# Side-chain changes in a minibinder for an invasion associated locus B protein

The target, an invasion associated locus B family protein from the Rhizobium/Agrobacterium group: MDRLLKHTLLAACLLYMPFGANAAPVEWGNFGNWSVAVEPDRNFGCYVALRSKGDTILHFGMDLATEFPRFYLLLRNEKWKSLEDEKVYPLLFTFDSKKPLEVEAIASVSETSQDLAIGKLGGKFIVEAQKSSQLRITYADKEVANLPLEGAATAFYEMRACQDKTEETLRKSRNEAKQQDPFAKKP

The starting binder, a 94-residue minibinder: MSKRKGLELTREDVEEVAEEEGISPEEVKRLYRESWLVFLDAFVEIILKADDVDDVSDEEAAQRILGRTFGPLGYLSVSLQLNLIRLFLKVMMN

Co-folded model of the target and the binder:
Amino acid sequence: MDRLLKHTLLAACLLYMPFGANAAPVEWGNFGNWSVAVEPDRNFGCYVALRSKGDTILHFGMDLATEFPRFYLLLRNEKWKSLEDEKVYPLLFTFDSKKPLEVEAIASVSETSQDLAIGKLGGKFIVEAQKSSQLRITYADKEVANLPLEGAATAFYEMRACQDKTEETLRKSRNEAKQQDPFAKKP
Amino acid sequence: MSKRKGLELTREDVEEVAEEEGISPEEVKRLYRESWLVFLDAFVEIILKADDVDDVSDEEAAQRILGRTFGPLGYLSVSLQLNLIRLFLKVMMN
Repeated sequence: MDRLLKHTLLAACLLYMPFGANAAPVEWGNFGNWSVAVEPDRNFGCYVALRSKGDTILHFGMDLATEFPRFYLLLRNEKWKSLEDEKVYPLLFTFDSKKPLEVEAIASVSETSQDLAIGKLGGKFIVEAQKSSQLRITYADKEVANLPLEGAATAFYEMRACQDKTEETLRKSRNEAKQQDPFAKKP
Repeated sequence: MSKRKGLELTREDVEEVAEEEGISPEEVKRLYRESWLVFLDAFVEIILKADDVDDVSDEEAAQRILGRTFGPLGYLSVSLQLNLIRLFLKVMMN
């Protein structure tokens, strides 16, 4: 029974899999140098992206696919070719002229991207980005990113609004599915 | 030193709250997920008024957050709200 069910479900999924249905972010809006979008692969957590005048893009968002809700911060640059997958890179984050923050980034290397994932800043990033004009990120005294932070307050407000709307939409979809399913339990 | 590793809660953190509050670890997880955005809204509002995030102690932040969550999360006991807020602050203040 279990093996027959697994094979039947797999075949049905392959037959009915919609064309082009994977994982693309859903755009919420653009606010100056910031953009806001929904990330389906993180259980529809909203995020901000900040592009510098250079090629480095900073992503900060909500990961709602993990066991506990958490924030994530990623640095991405198409020109990076030398990161070693899973290696820890010590970075310095300097907000304006404040004391640099030492953070550890873990490289994630695929055929299409090289990212540095930072696990530590959490709510400190939200607050410091809104209170600062510039974020400079360095590795071994070399510039990784130079990011103007104007508009951060609007971006984070919109990320929060994005999450409210997204959760409302998901809730309504679940309720509509229950109403159309004769076997669903009623509240 | 490893006590505050940034953005992640440990199994031990959750189990401590569960034991203290007399509920299951899974119930702690559920309540935390349901309350997380309320805690975030309060945290941002309170901490943006501070000159430096590091100048606000965890206890001061917890009490000020509780002052804003007491209404919206009034179906939760004050003790449980405080313990969930302390979990949140372990991630946010580190």

The site on the target combined a strand-and-loop stretch from M62 to F71 with helical surfaces around G123 and Q163. Much of it was nonpolar, including M62, F68, P69, F71, I126 and V127, with charged residues such as E67, K124 and R160 alongside. The binder laid its second helix across this surface, supported by nearby loops and its first and fourth helices.

Nothing here was measured: structures and outcomes alike were computed. Each mutant was made from, and compared with, the best design so far, called the reference.

Mutant 1. According to the prediction, L37Y + L48D made the binder far worse at holding the target. Both leucines sat on helix 2, where L37 lay against the target's M62, R160 and Q163, and L48 against its V127 and Q130. The mutant could not be placed reliably on the target. A bulky ring may have crowded the first spot, and a charge may have suited the second poorly, but the two effects could not be separated.

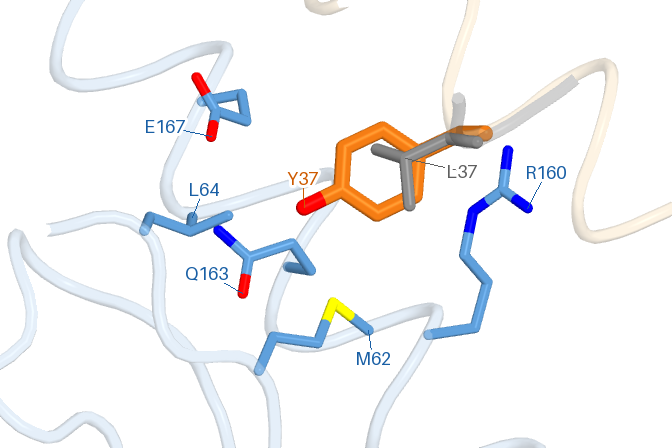
L37Y beside the target's M62, L64, R160, Q163 and E167, with the old side chain in gray, the new one in orange and target residues in blue. These views use one predicted model apiece and draw its polar contacts as dashes; the text counts only contacts that most of the models share.

Mutant 2. The L7F + R33L variant was predicted to bind the target worse. The binder's loop residue L7 had rested on the target's G119 and K120, whereas phenylalanine only grazed R70 and G119. On helix 2, R33 had touched the target's L64 and P69 and formed a salt bridge with E167; leucine kept only P69. The binder's W36 also lost contact with the target's M62. Either mutation could have been responsible.

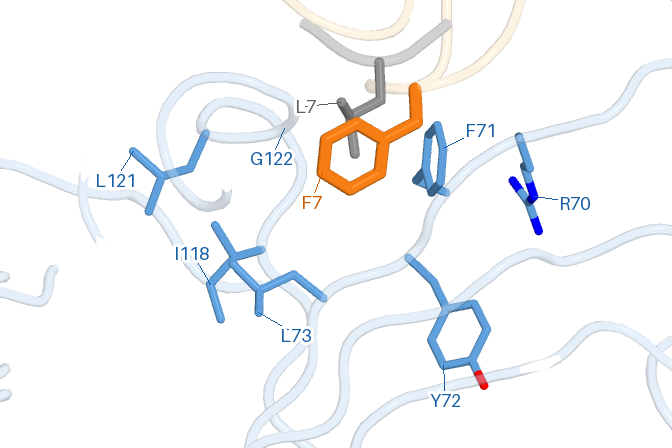
L7F, with target residues including R70, F71, I118 and L121.

Mutant 3. With L7N + L37H, predicted binding went down sharply. Polar side chains replaced the leucines that had met the target at G119 and K120 and in the patch around M62, and no dependable binding arrangement emerged. Loss of nonpolar packing was a plausible cause. The starting design remained the reference.

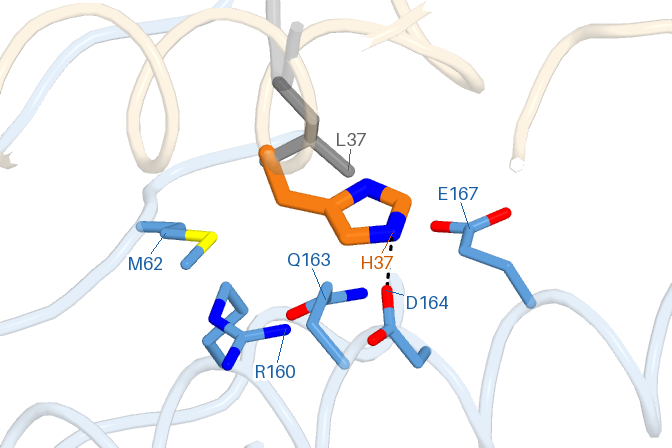
L37H near the target's M62, R160, Q163, D164 and E167.

Mutant 4. The computed outcome for A50V, set against the reference, was a gain. This loop residue, just past helix 2, made a backbone hydrogen bond to the target's K131 both before and after, so its own contacts did not explain the result. Elsewhere, the binder's R11 gained a salt bridge to the target's E67 and its W36 reached the target's L64, while its L7 left the target's K120. The branched valine may have restricted the loop and shifted how the binder sat. A50V was carried forward.

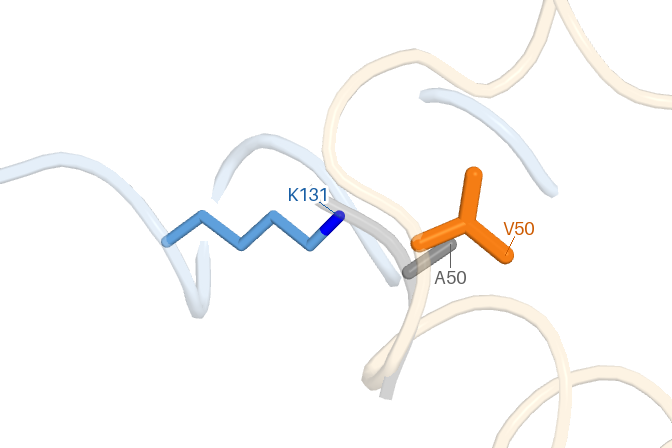
A50V and the target's K131.

Mutant 5. When L9I was modeled, the complex with the target was stabilized. Leucine and isoleucine at this loop position both leaned on the target's F68. Moving the branch closer to the backbone changes shape without changing size, and may have improved the fit around that ring. Consistent with this, the binder's Y32 picked up contact with F68, although its R11 lost the salt bridge to the target's E67. The reference now carried A50V + L9I.

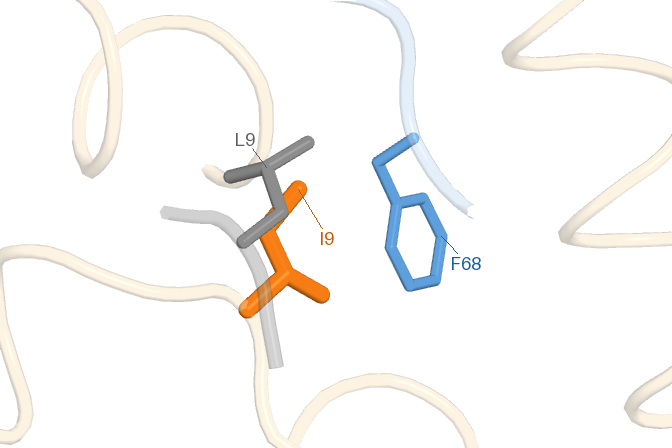
L9I and the target's F68.

Mutant 6. According to the prediction, Y32F + V91Y left the binder worse at holding the target. On helix 2, residue 32 still lay against the target's F68 and P69 without its hydroxyl. On helix 4, V91 had only brushed the target's R70, and tyrosine made fuller contact with both R70 and F68. Meanwhile, the salt bridge from the binder's D54 to the target's K124 disappeared. Whichever mutation was at fault, extra local contact did not add up to a better design.

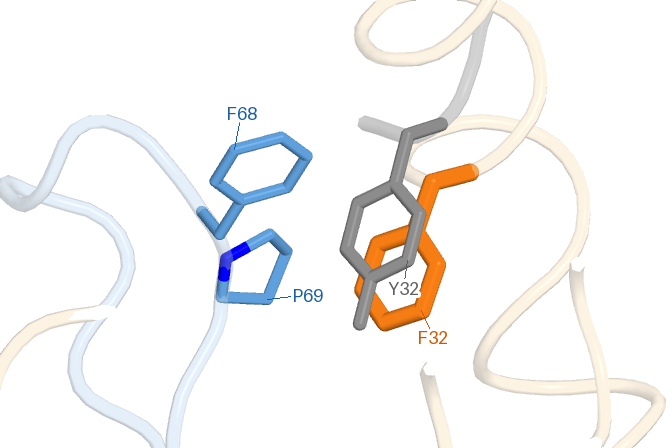
Y32F with the target's F68 and P69.

Mutant 7. The Y32W variant was predicted to bind the target far worse. Tryptophan touched the same target residues as tyrosine, F68 and P69, so the contacts offered no explanation. Its larger double ring may have been awkward to fit against this loop.

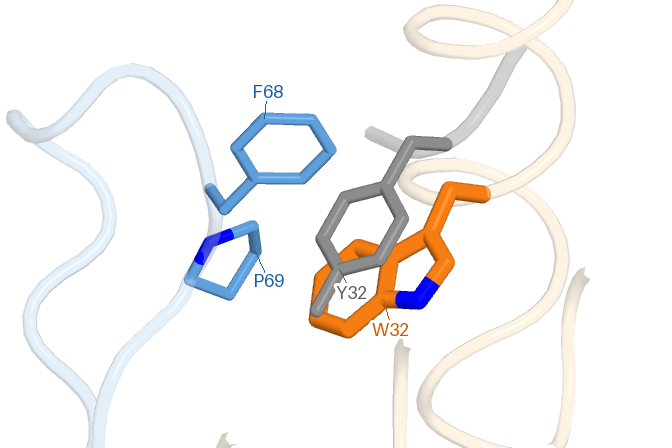
Y32W with the target's F68 and P69.

Mutant 8. For K29D + W36I, modeled binding dropped steeply. Both positions were on helix 2. K29 had formed a salt bridge with the target's E67, whereas aspartate, which shares that residue's negative charge, touched only the neighboring F68. W36 had spanned the target's M62, L64, P69 and R70 and hydrogen bonded to the P69 backbone. Isoleucine, smaller and with no side-chain donor, reached only F71. New contacts elsewhere, including a salt bridge from the binder's R11 to the target's E67, apparently could not compensate.

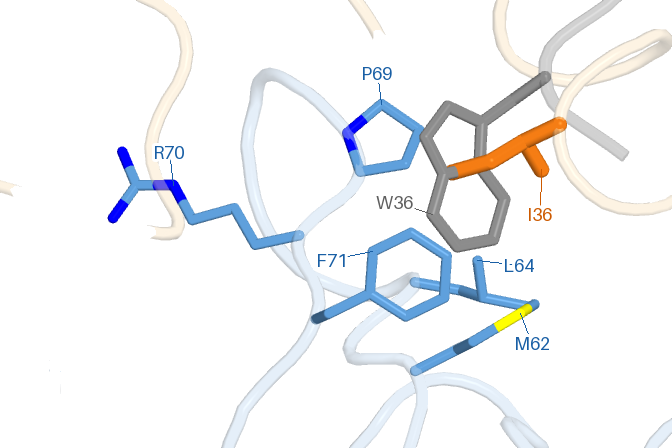
W36I among the target's M62, L64, P69, R70 and F71.

Mutant 9. Relative to the reference, the predicted outcome for K29V + D41E was a large loss. Valine stayed against the target's E67 and F68 but could not form lysine's salt bridge. Farther along helix 2, glutamate preserved D41's salt bridge to the target's R160 and added packing against it. The missing charge at position 29 was the more visible suspect, though a cost from the longer acid could not be excluded.

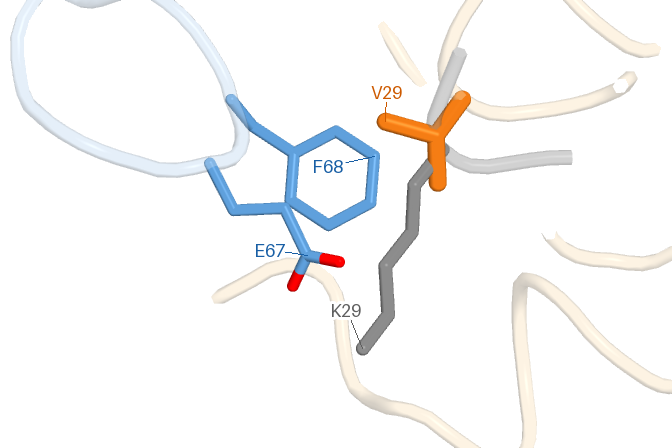
K29V beside the target's E67 and F68.

Mutant 10. When K29Y + I47V was modeled, the complex was destabilized. Tyrosine also maintained contact with the target's E67 and F68 while giving up the salt bridge. Near the end of helix 2, I47 had covered the target's G123 and V127; the shorter valine left G123, kept V127 and made a backbone hydrogen bond to K131. The binder's R33 also gained contact with the target's L64. The lost charge pair and the reduced reach at position 47 may both have mattered.

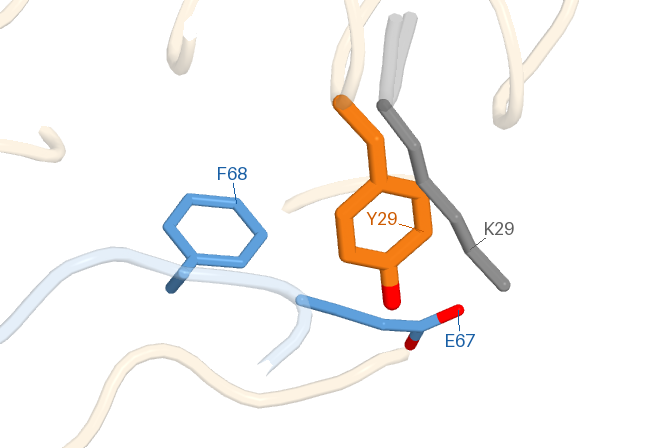
K29Y beside the target's E67 and F68.

Mutant 11. With K29N + L37E, expected binding fell a long way. The modeled complex was too uncertain for its contacts to be read. Asparagine removed the charge that had paired with the target's E67, and glutamate put an acid where leucine had met the target's M62. Repulsion from the target's nearby D164 and E167 may have added to the cost.

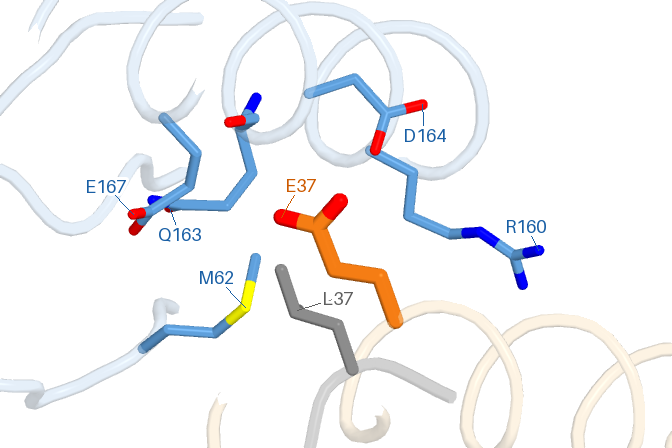
L37E near the target's M62, R160, Q163, D164 and E167.

Mutant 12. The V14L + L37Q variant bound the target far worse in the prediction. V14, on helix 1, had touched the target's F68, but again there was no trustworthy placement to compare. A longer side chain could have crowded that ring, and glutamine, though uncharged, may have been too polar to replace leucine against the target's M62.

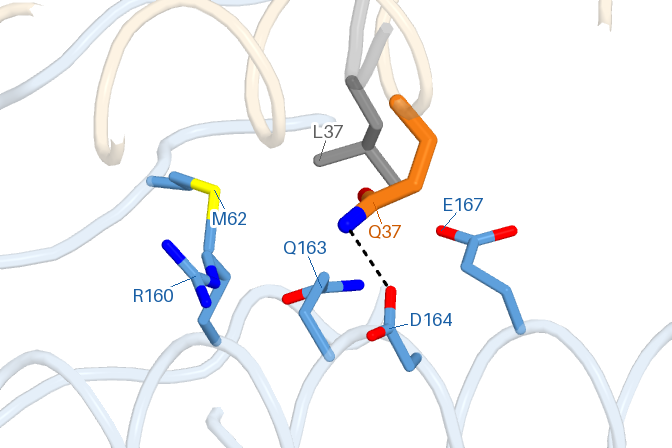
L37Q near the target's M62, R160, Q163, D164 and E167.

Mutant 13. With L37H alone, computed binding went down heavily. Histidine gave up leucine's packing against the target's M62, R160 and Q163 and made only glancing contact with D164 and E167. The binder's V53 also came away from the target's V127. This mutant isolated position 37, suggesting that the patch favored a nonpolar side chain nestled against methionine and the carbon stems of its polar neighbors. That preference could also have contributed to the earlier losses involving L37.

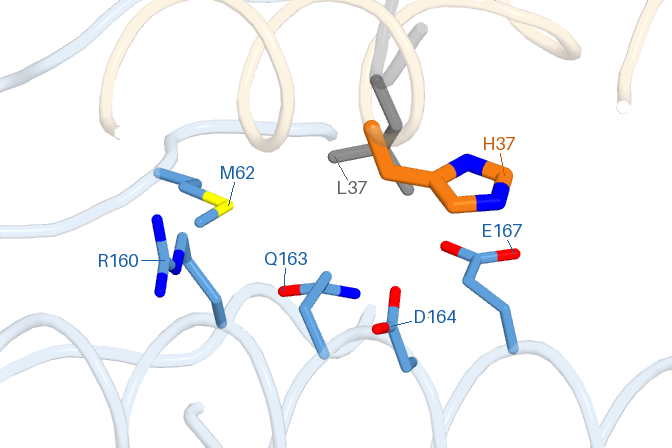
L37H with the target's M62, R160, Q163, D164 and E167.

Mutant 14. The predicted outcome for V44I, compared with the reference, was a wash. Both side chains reached from helix 2 to the target's I126. There seemed to be room for an extra carbon but little to gain from it, so valine stayed.

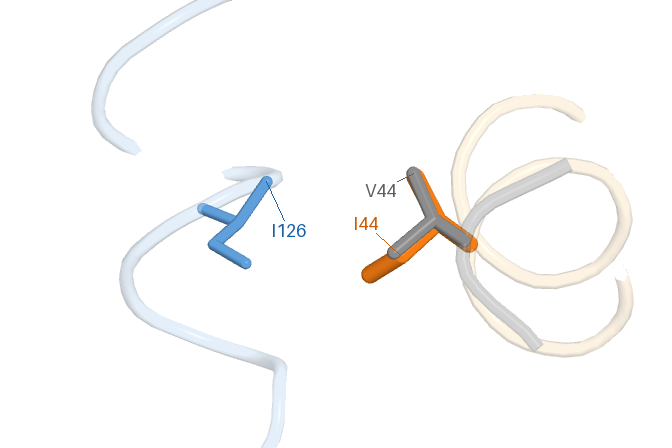
V44I and the target's I126.

Mutant 15. When L7G + L40V was modeled, the complex became more stable. Loop position 7 had no consistent target contact in either the reference or the mutant, while on helix 2, valine met the target's F71 as leucine had. The binder's D41 and M92 gained packing against the target's R160 and G122, respectively. A shorter residue 40 may have let the helix settle closer, or glycine may have relaxed the loop, but neither was tested alone. Both were kept.

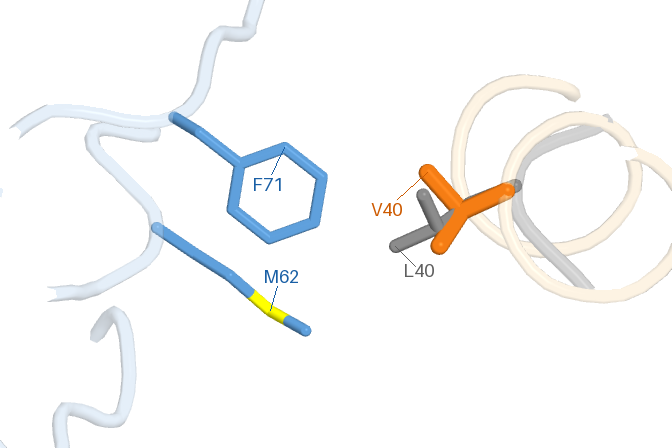
L40V with the target's M62 and F71.

The best design combined L7G + L9I + L40V + A50V and was predicted to bind far better than the start.

Its sequence: MSKRKGGEITREDVEEVAEEEGISPEEVKRLYRESWLVFVDAFVEIILKVDDVDDVSDEEAAQRILGRTFGPLGYLSVSLQLNLIRLFLKVMMN

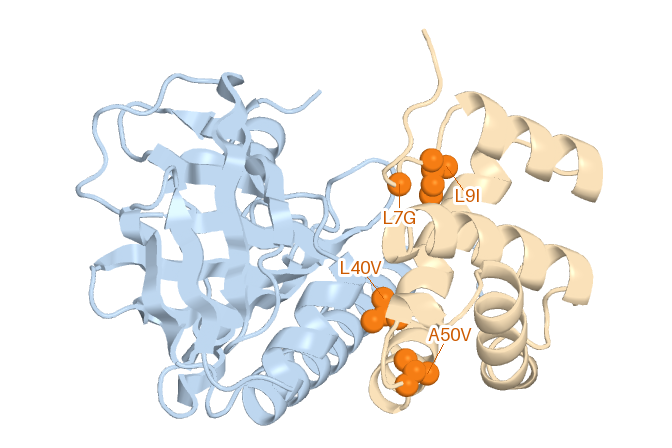
The whole final complex, with the target in pale blue, the binder in pale orange and the side chains that differ from the start as orange spheres.

For this target, the predictions favored a largely nonpolar face on helix 2. The clearest case was leucine at binder position 37, against the target's M62, R160 and Q163. Beside it, W36 spread across the target's M62 to F71 stretch, although it was only ever replaced alongside another mutation. The binder's V40, V44 and I47 continued the face over the target's F71, I126 and V127, with isoleucine serving about as well at position 44.

Around the target's F68, shape appeared to count: the predictions preferred isoleucine to leucine at binder position 9, and tyrosine to tryptophan at 32. They also preferred valine to alanine at loop position 50. The favored design kept salt bridges from its K29, D41 and D54 to the target's E67, R160 and K124, respectively.

The changes to avoid, on these predictions, were histidine at binder position 37 and tryptophan at 32. Paired mutations also argued, less directly, against other polar or aromatic residues at 37, a smaller residue at 36 and removing the positive charge at 29.